Designing a minibinder against a Streptomyces SMI1/KNR4 family protein

The target is an SMI1/KNR4 family protein from Streptomyces, and the sequence used may be one domain of it. The binding site spans a helix, short stretches of strand and several loops, including the tail at the end of the chain. The binder has 83 residues, arranged as two helices joined by a loop.

Target sequence: MTIESAGVDWLESLANAVDWGTKRVLQVDWTGVEGRLGYRLPSDYKRLVERFGKGTFDDGYIDLHAPEDLAAWASFHEQTGALPWASNDQELLLCWVTDAADPDTWPVCVMEVSEDDGDRFECTATELILQMLTDPQHPHTIPADYTSHWFVPEGSPYRLAPPGF

Starting binder: SKRDEIRRRMKERIARVRELIDAAREARREIERLAPRADPDDPDDRDDIRRLVREYSANLQYLRRARDDLYSFYLRLLAQIPQ

The predicted pose of the binder on its target:
């Protein structure tokens, strides 16, 4: 057992947790996205979006926003210092706190859409999603009686389809 | 202040969206409880599970529209505050 194996591949851990077998690589115009924002985005987020794209975990429990829509939150970002990249079914925004020059060091935070602050976590976006889906001790975890998880790309109907039904 | 007024209006709308979230969570919880004990070859069990899935899906579609309206409203109000 090595630290590299256990801690390196949060993206693959998330894909496994939601039974997402597709290894697609979505092409994103990151230069265009970052040009509209005026700054660079975390490398973790870029890989997350290239693997999954816009869509929902657990039928809207966590909605991963399109990178092209990040700039719509500019007024919120200016007022709070936080840039939303996803939301959850409790109307919480999953954000980066953009207070450092290197975006790969930005902490994430979970905050109500109507508030100025929230709970900070020293992890990546991919780690936060995985913890919110699967770690019952996380402050913002999904209810413990949810026992399976999935991802649905934007444009697909929302559905829970138990095996055999 | 104008920010305080926006927060108050958002909390009222969030409370309505949370009612829809609660309904969807209850439907999902019931599916998760019942489906492992259901026999997929029994037509009555299949009909029961399918009914719950339809209720869940209908709640989620309504929730999706309500959330989109909420966020559009909020972002429009924030854009009107000078910075």
């Amino acid at each position: 057992m090595t630290i590299e194996s256990a801690g390196v591949d949060w993206l693959e851990s998330l894909a496994n947790a939601v039974d997402w077998g597709t290894k697609r690589v979505l092409q994103v115009d990151w230069t265009g996205v970052e040009g509209r924002l005026g700054y660079r985005l975390p490398s973790d987020y870029k890989r997350l979006v290239e693997r999954f794209g816009k869509g929902t975990f657990d039928d809207g429990y966590i909605d991963l926003h399109a990178p092209e829509d990040l700039a719509a939150w500019a007024s919120f970002h200016e007022q709070t210092g936080a840039l939303p990249w996803a939301s959850n079914d409790q109307e919480l925004l999953l954000c980066w706190v953009t207070d450092a020059a290197d975006p790969d060091t930005w902490p994430v935070c979970v905050m109500e859409v109507s508030e100025d602050d929230g709970d900070r976590f020293e992890c990546t976006a991919t780690e936060l999603i995985l913890q919110m889906l699967t770690d019952p001790q996380h402050p913002h975890t999904i209810p413990a009686d949810y026992t399976s998880h999935w991802f649905v790309p934007e444009g697909s109907p929302y559905r829970l389809a138990p095996p055999g039904f | 202040s104008k920010r305080d007024e926006i927060r108050r209006r958002m909390k009222e709308r969030i409370a309505r969206v949370r009612e829809l979230i609660d309904a969807a969570r209850e439907a999902r919880r019931e599916i998760e409880r019942l489906a492992p004990r259901a026999d997929p070859d029994d037509p009555d069990d299949r009909d029961d599970i399918r009914r719950l899935v339809r209720e869940y899906s209908a709640n989620l579609q309504y929730l999706r529209r309500a959330r989109d309206d909420l966020y559009s409203f909020y972002l429009r109000l924030l854009a009107q505050i000078p910075q």

All structures and binding effects here come from computed models of the complex, not from measurements. Each design makes its swaps in the working design, the best so far, and is compared with it.

What happens when the binder's Ile31 to Val, in the first helix, is paired with Pro40 to Leu, in the loop?

Prediction: The pair greatly destabilizes the complex and is dropped. Ile31 rests against the target's Leu160 and Pro162, and Pro40 against its Gly164 and Phe165. Valine has less reach and leucine frees a loop that proline stiffens, so either could loosen the hold on the target's tail. The variant has no reliable placement to tell us which.

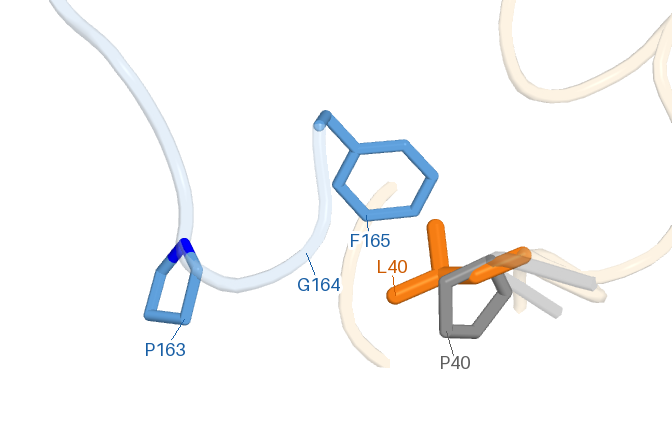
Pro40 to Leu, overlaid on the earlier pose near the target's Gly164 and Phe165, with the old side chain gray, the new one orange and target residues blue. Each close-up shows one of several predicted models, with close polar atoms joined by dashes; some don't hold up in repeat predictions, and the text doesn't count them.

What does Arg25 to Asp do in the binder's first helix?

Prediction: A large destabilization follows, so Arg25 stays. The arginine forms a salt bridge with the target's Asp89 and lies against its Pro143. The variant's position is uncertain, but a short, negative side chain would lose that reach and probably repel Asp89.

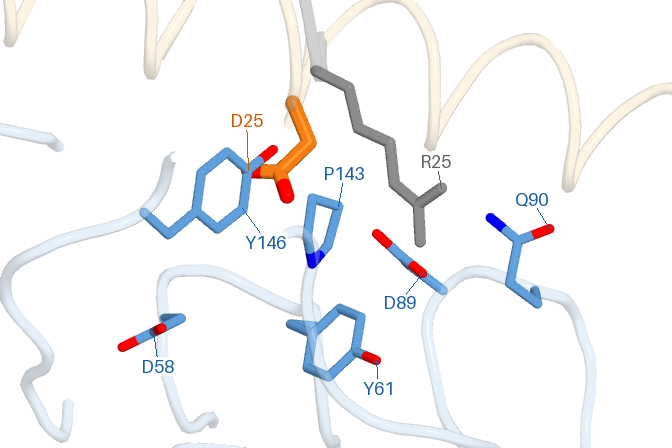
Arg25 to Asp, overlaid on the earlier pose near the target's Asp58, Asp89 and Pro143.

How does the binder fare with Arg18 to Gln in the first helix and Asp39 to Ala in the loop?

Prediction: The complex is much less stable, and neither swap is kept. Arg18 bridges to the target's Glu112 and hydrogen-bonds to its Gln90 backbone, while Asp39 only grazes the target's Phe165. Losing the positive charge seems the likelier cause, though the swaps are not separated and the new pose is unreliable.

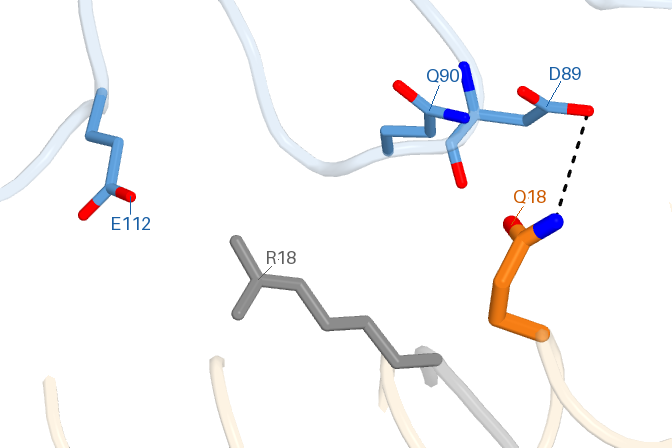
Arg18 to Gln beside the target's Asp89, Gln90 and Glu112.

What follows from Arg28 to Tyr in the binder's first helix?

Prediction: Stability is about unchanged, and Arg28 is retained. Arginine pairs with the target's Asp58, lies against Tyr146 and Trp150, and bonds to the Ser148 backbone. Tyrosine instead meets the target's Arg159 and Pro162 and bonds to its Leu160 backbone. One set of contacts appears to pay for the other.

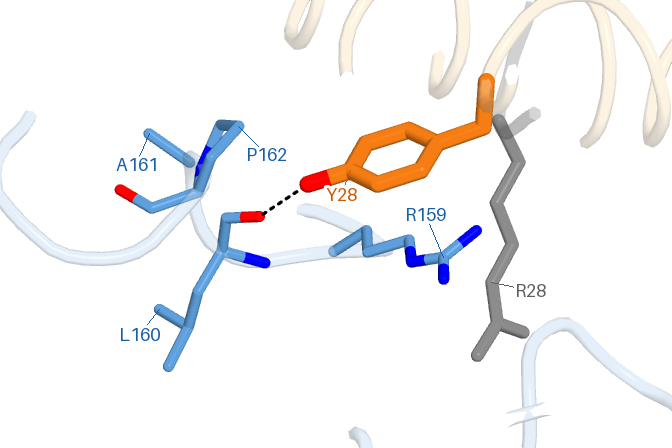
Arg28 to Tyr by the target's Arg159, Leu160 and Pro162, with the old binder overlaid on the new pose.

What about Arg25 to Glu in the binder?

Prediction: This swap destabilizes the complex and is discarded. No dependable pose emerges, but glutamate, like aspartate, would put negative charge where arginine pairs with the target's Asp89. Its extra length might let it turn away, which could explain the smaller penalty.

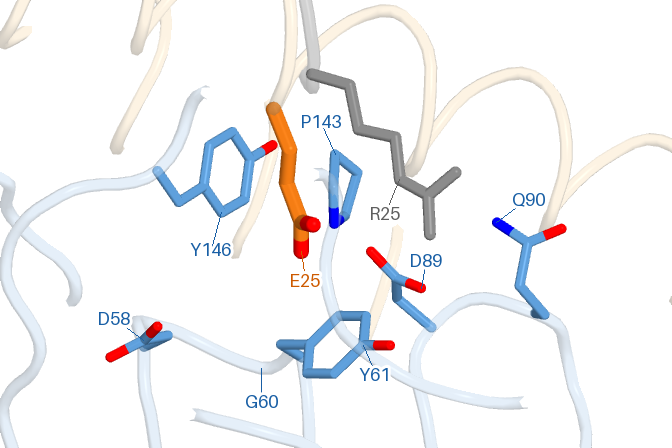
Arg25 to Glu, overlaid on the earlier pose near the target's Asp58, Asp89 and Pro143.

What if the binder takes Arg25 to Phe together with Tyr71 to Phe, in its second helix?

Prediction: The complex loses stability, and both swaps are set aside. Phe25 cannot make arginine's salt bridge to the target's Asp89. Phe71 lacks the hydroxyl with which tyrosine, lying against the target's Ser87, can bond to its Glu91. Either loss could matter, and the model is too uncertain to apportion them.

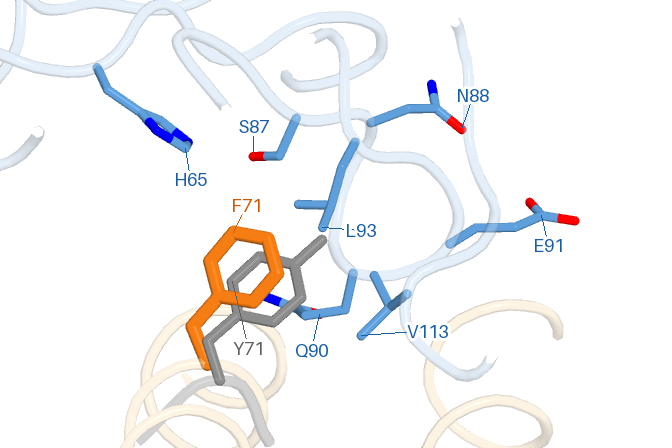
Tyr71 to Phe near the target's Ser87, Glu91, Leu93 and Val113.

What comes of Met10 to Ile and Leu60 to Phe, one in each binder helix?

Prediction: The pair leaves stability essentially level and is not adopted. Met10 only brushes the target's Val113 and Ser114, and isoleucine makes no consistent contact. Phe60 sits against the target's Asp59 just as leucine does, so a larger nonpolar group seems to offer this acidic spot little.

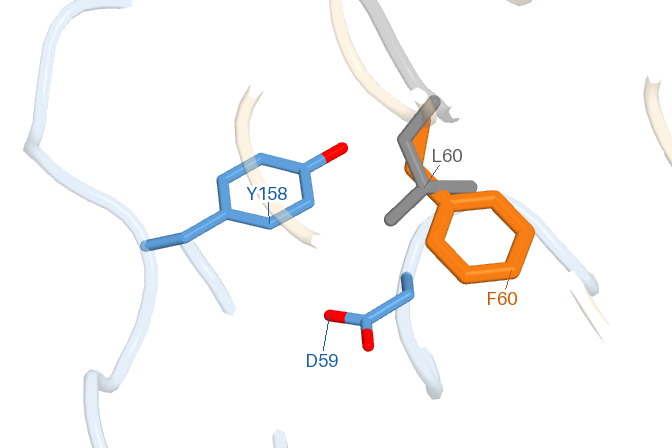
Leu60 to Phe beside the target's Asp59 and Tyr158.

And Leu60 to Lys, in the binder's second helix?

Prediction: The swap stabilizes the complex, and this becomes the working design. Leucine merely leans on the target's Asp59. Lysine keeps that contact, adds a hydrogen bond to the Asp59 backbone, touches the target's Tyr158 and forms a salt bridge with its Asp89. A long chain with a positive tip plausibly suits these acidic loops better than leucine or phenylalanine. The binder's Arg25 gives up its own bridge to Asp89, so that particular pairing is not indispensable.

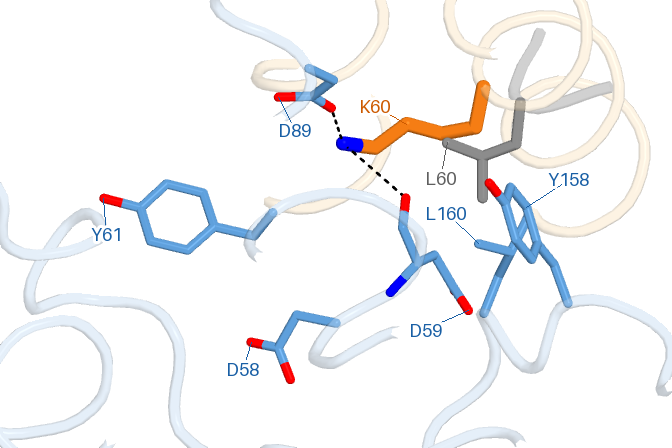
Leu60 to Lys among the target's Asp59, Asp89 and Tyr158.

How do Lys11 to Arg and Glu32 to Pro affect the binder's first helix?

Prediction: Together they sharply destabilize the complex and are dropped. Lys11 touches the target's Ser114 and pairs with its Glu115, while Glu32 touches the target's Tyr146 and bonds to its Thr147. Arginine preserves the charge, whereas proline tends to break helices and is the stronger suspect. With no trustworthy pose, that remains an inference.

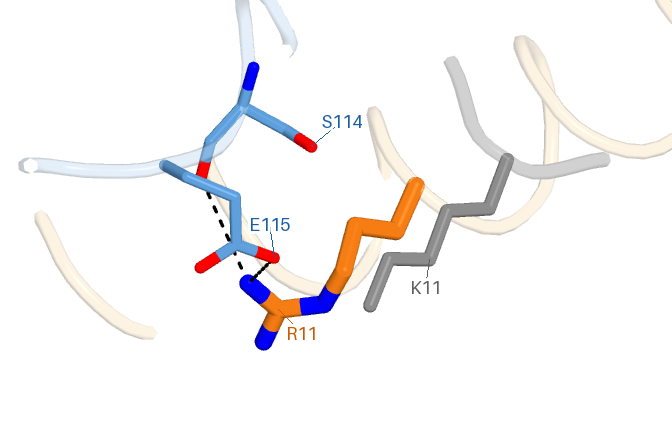
Lys11 to Arg next to the target's Ser114 and Glu115.

What is the effect of Glu32 to Phe in the binder's first helix with Tyr56 to His in its second?

Prediction: The complex gains stability, and both swaps enter the working design. Position 32 leaves the target's Tyr146 and Thr147 to lay its new ring against Leu160, Pro162 and Pro163, a nonpolar stretch suited to phenylalanine. His56 keeps tyrosine's contact with the target's Leu160 and adds a hydrogen bond to its Asp59. The binder's Arg28 also switches from the target's Asp58 to Asp145, and Arg25 regains Asp89. Neither swap can claim the gain alone.

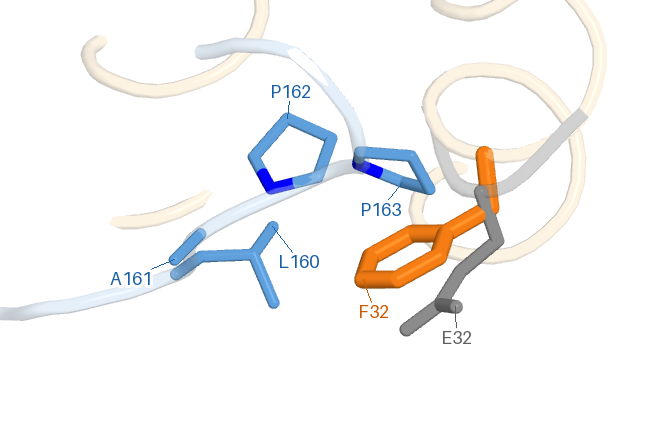
Glu32 to Phe by the target's Leu160, Pro162 and Pro163, with the old binder overlaid on the new pose.

What does Tyr71 to Glu do in the binder's second helix?

Prediction: It strongly destabilizes the complex, so Tyr71 stays. The tyrosine now nestles against the target's Trp73, Leu93 and Val113 and bonds to its Glu91. The variant cannot be placed with confidence, but glutamate would remove a ring from a largely nonpolar pocket and bring like charges together.

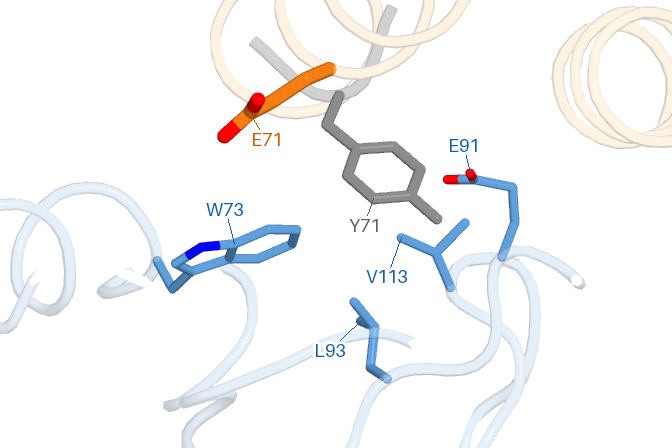
Tyr71 to Glu among the target's Trp73, Glu91, Leu93 and Val113.

What if the binder combines Met10 to Arg with Tyr71 to Glu?

Prediction: Stability falls steeply, and the pair is rejected. Met10 lies against the target's Val113, which also borders Tyr71, so both swaps bring charge to a nonpolar surface. The pose is unresolved. Glu71 alone already costs a great deal, so this says little about Arg10 except that it offers no rescue.

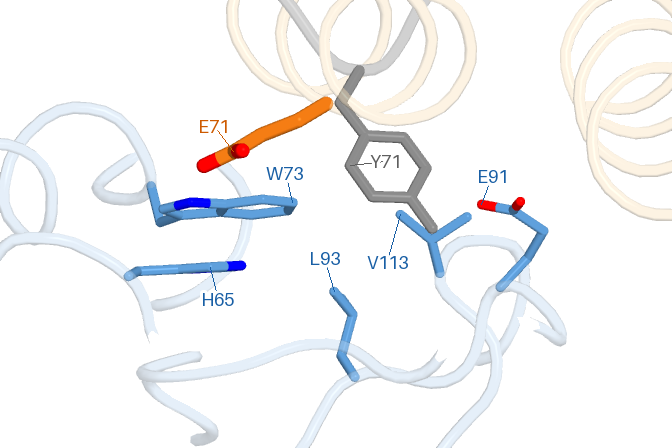
Tyr71 to Glu, overlaid on the earlier pose near the target's Trp73, Glu91, Leu93 and Val113.

How do Arg29 to Gln and Tyr71 to Ser, one in each binder helix, turn out?

Prediction: They destabilize the complex by a wide margin and are not kept. Gln29 loses arginine's salt bridge to the target's Asp145 and hardly reaches it. Ser71 has no lasting contact where tyrosine meets the target's Trp73, Glu91, Leu93 and Val113. This fits a need for a large ring at 71, though the lost bridge may contribute.

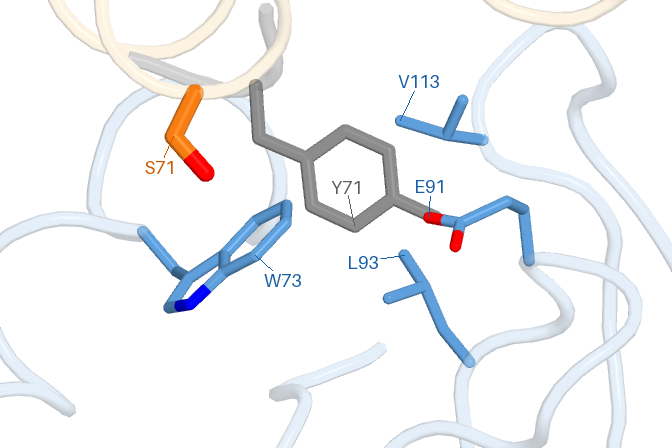
Tyr71 to Ser near the target's Trp73, Glu91, Leu93 and Val113.

What happens with Met10 to Val and Ile14 to Met, a turn apart in the binder's first helix?

Prediction: These swaps stabilize the complex and join the working design. Val10 withdraws from the target's Val113 and just skims Ser114, while Met14 meets the same target residues as isoleucine, Glu91 and Val113. Nearby, the binder's Arg18 trades the target's Glu112 and Gln90 for a salt bridge with Glu91. Farther off, its Arg28 bonds to the target's Tyr146, which Phe32 now touches. Flexible methionine may let the helix settle differently, but the contacts give no clear cause.

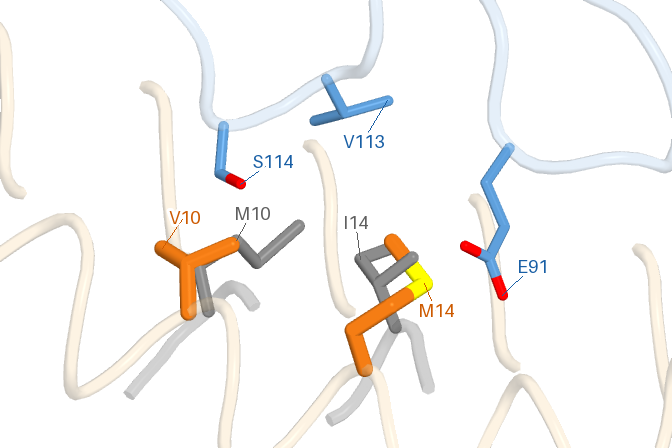
Ile14 to Met and Met10 to Val beside the target's Glu91, Val113 and Ser114.

How does the binder's second helix take Ser57 to Glu with Tyr74 to Phe?

Prediction: The result is a less stable complex, and both are dropped. Glu57 extends serine's contact with the target's Tyr158 to Arg159 and Leu160, bonding to the backbones of those two. Phe74 still meets the target's Phe76 and Val113 but loses tyrosine's contact with Ser114 and its hydrogen bond to the Val113 backbone. Extra contacts at 57 do not ensure a gain overall.

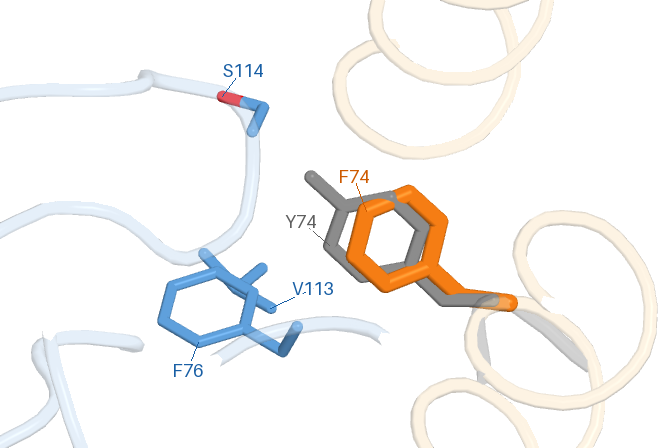
Tyr74 to Phe against the target's Phe76, Val113 and Ser114.

What about Arg3 to Tyr with Ile21 to Phe, both in the binder's first helix?

Prediction: The pair destabilizes the complex and is left behind. Tyr3 touches the target's Gln79 and Asp116 but cannot keep arginine's salt bridge to the latter. Position 21 stays against the target's Asp89 while shifting from Glu91 to Gln90. Rings may suit these polar surfaces poorly, though neither swap is tested alone.

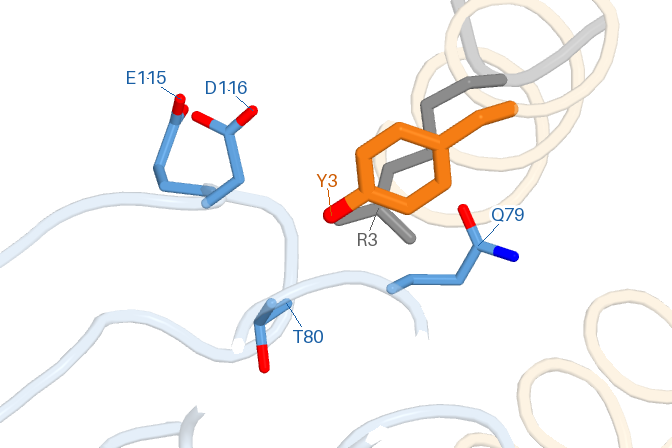
Arg3 to Tyr near the target's Gln79 and Asp116.

What results from Arg7 to Lys in the binder's first helix alongside Tyr74 to Phe?

Prediction: Stability drops, and the working design is unchanged. Lys7 keeps the salt bridge to the target's Asp116 and the contact with its Ser114, but loses arginine's hydrogen bond to the Ser114 backbone. Phe74 loses the bond to the target's Val113 backbone, so both swaps weaken the modelled hold on the same loop.

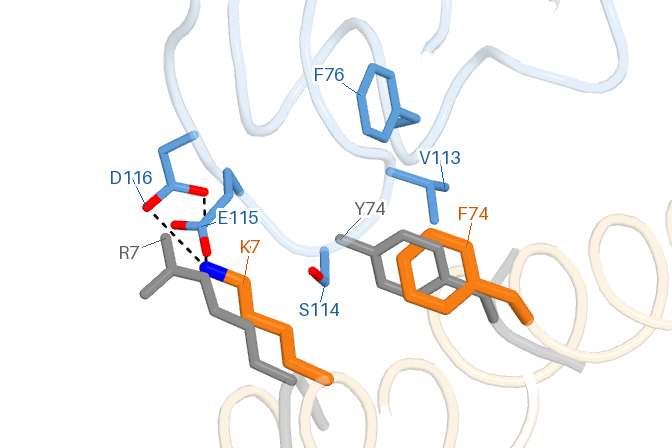
Arg7 to Lys and Tyr74 to Phe by the target's Phe76, Val113, Ser114 and Asp116.

What does the binder's Tyr74 to Phe do by itself?

Prediction: It destabilizes the complex, so Tyr74 remains. The ring still lies against the target's Phe76 and Val113, but the Val113 backbone bond and the Ser114 contact disappear. The hydroxyl therefore seems to matter. Its loss could account for both earlier designs containing Phe74, leaving Glu57 and Lys7 unjudged.

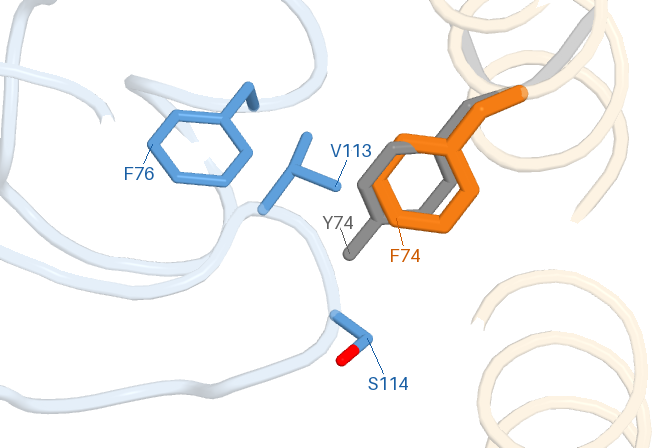
Tyr74 to Phe beside the target's Phe76, Val113 and Ser114.

The best design overall carries Met10 to Val, Ile14 to Met, Glu32 to Phe, Tyr56 to His and Leu60 to Lys. It is predicted to form a far more stable complex than the starting binder, with a confidently modelled interface.

Final binder: SKRDEIRRRVKERMARVRELIDAAREARREIFRLAPRADPDDPDDRDDIRRLVREHSANKQYLRRARDDLYSFYLRLLAQIPQ

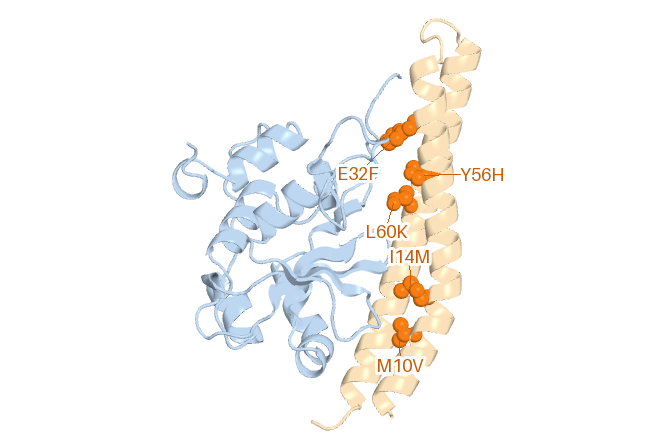
The final complex, with the target pale blue, the binder pale orange and side chains that differ from the start as orange spheres.

What does this target want from a binder? The predictions favor positive charge facing its acidic loops. The clearest case is the binder's Lys60, which reaches the target's Asp59 and Asp89. The final model also pairs binder Arg3 and Arg7 with target Asp116, Lys11 with Glu115, Arg18 with Glu91, Arg28 with Asp145, and Arg64 and Arg67 with Asp63.

They also favor two tyrosines in the binder: Tyr71 to fill the space by the target's Trp73 and Val113, and Tyr74 to lie against its Phe76 while bonding to the Val113 backbone. The target's tail, from Leu160 to Phe165, is met largely by nonpolar binder residues, including Ile31, Phe32, Pro40 and Ile49. Phe32 with His56, and Val10 with Met14, are supported only as pairs.

The predictions argue against acidic side chains at binder positions 25 and 71 and against removing the Tyr74 hydroxyl. With less certainty, they warn against a small residue at 71, proline at 32, and giving up the positive charges at 3, 18 and 29.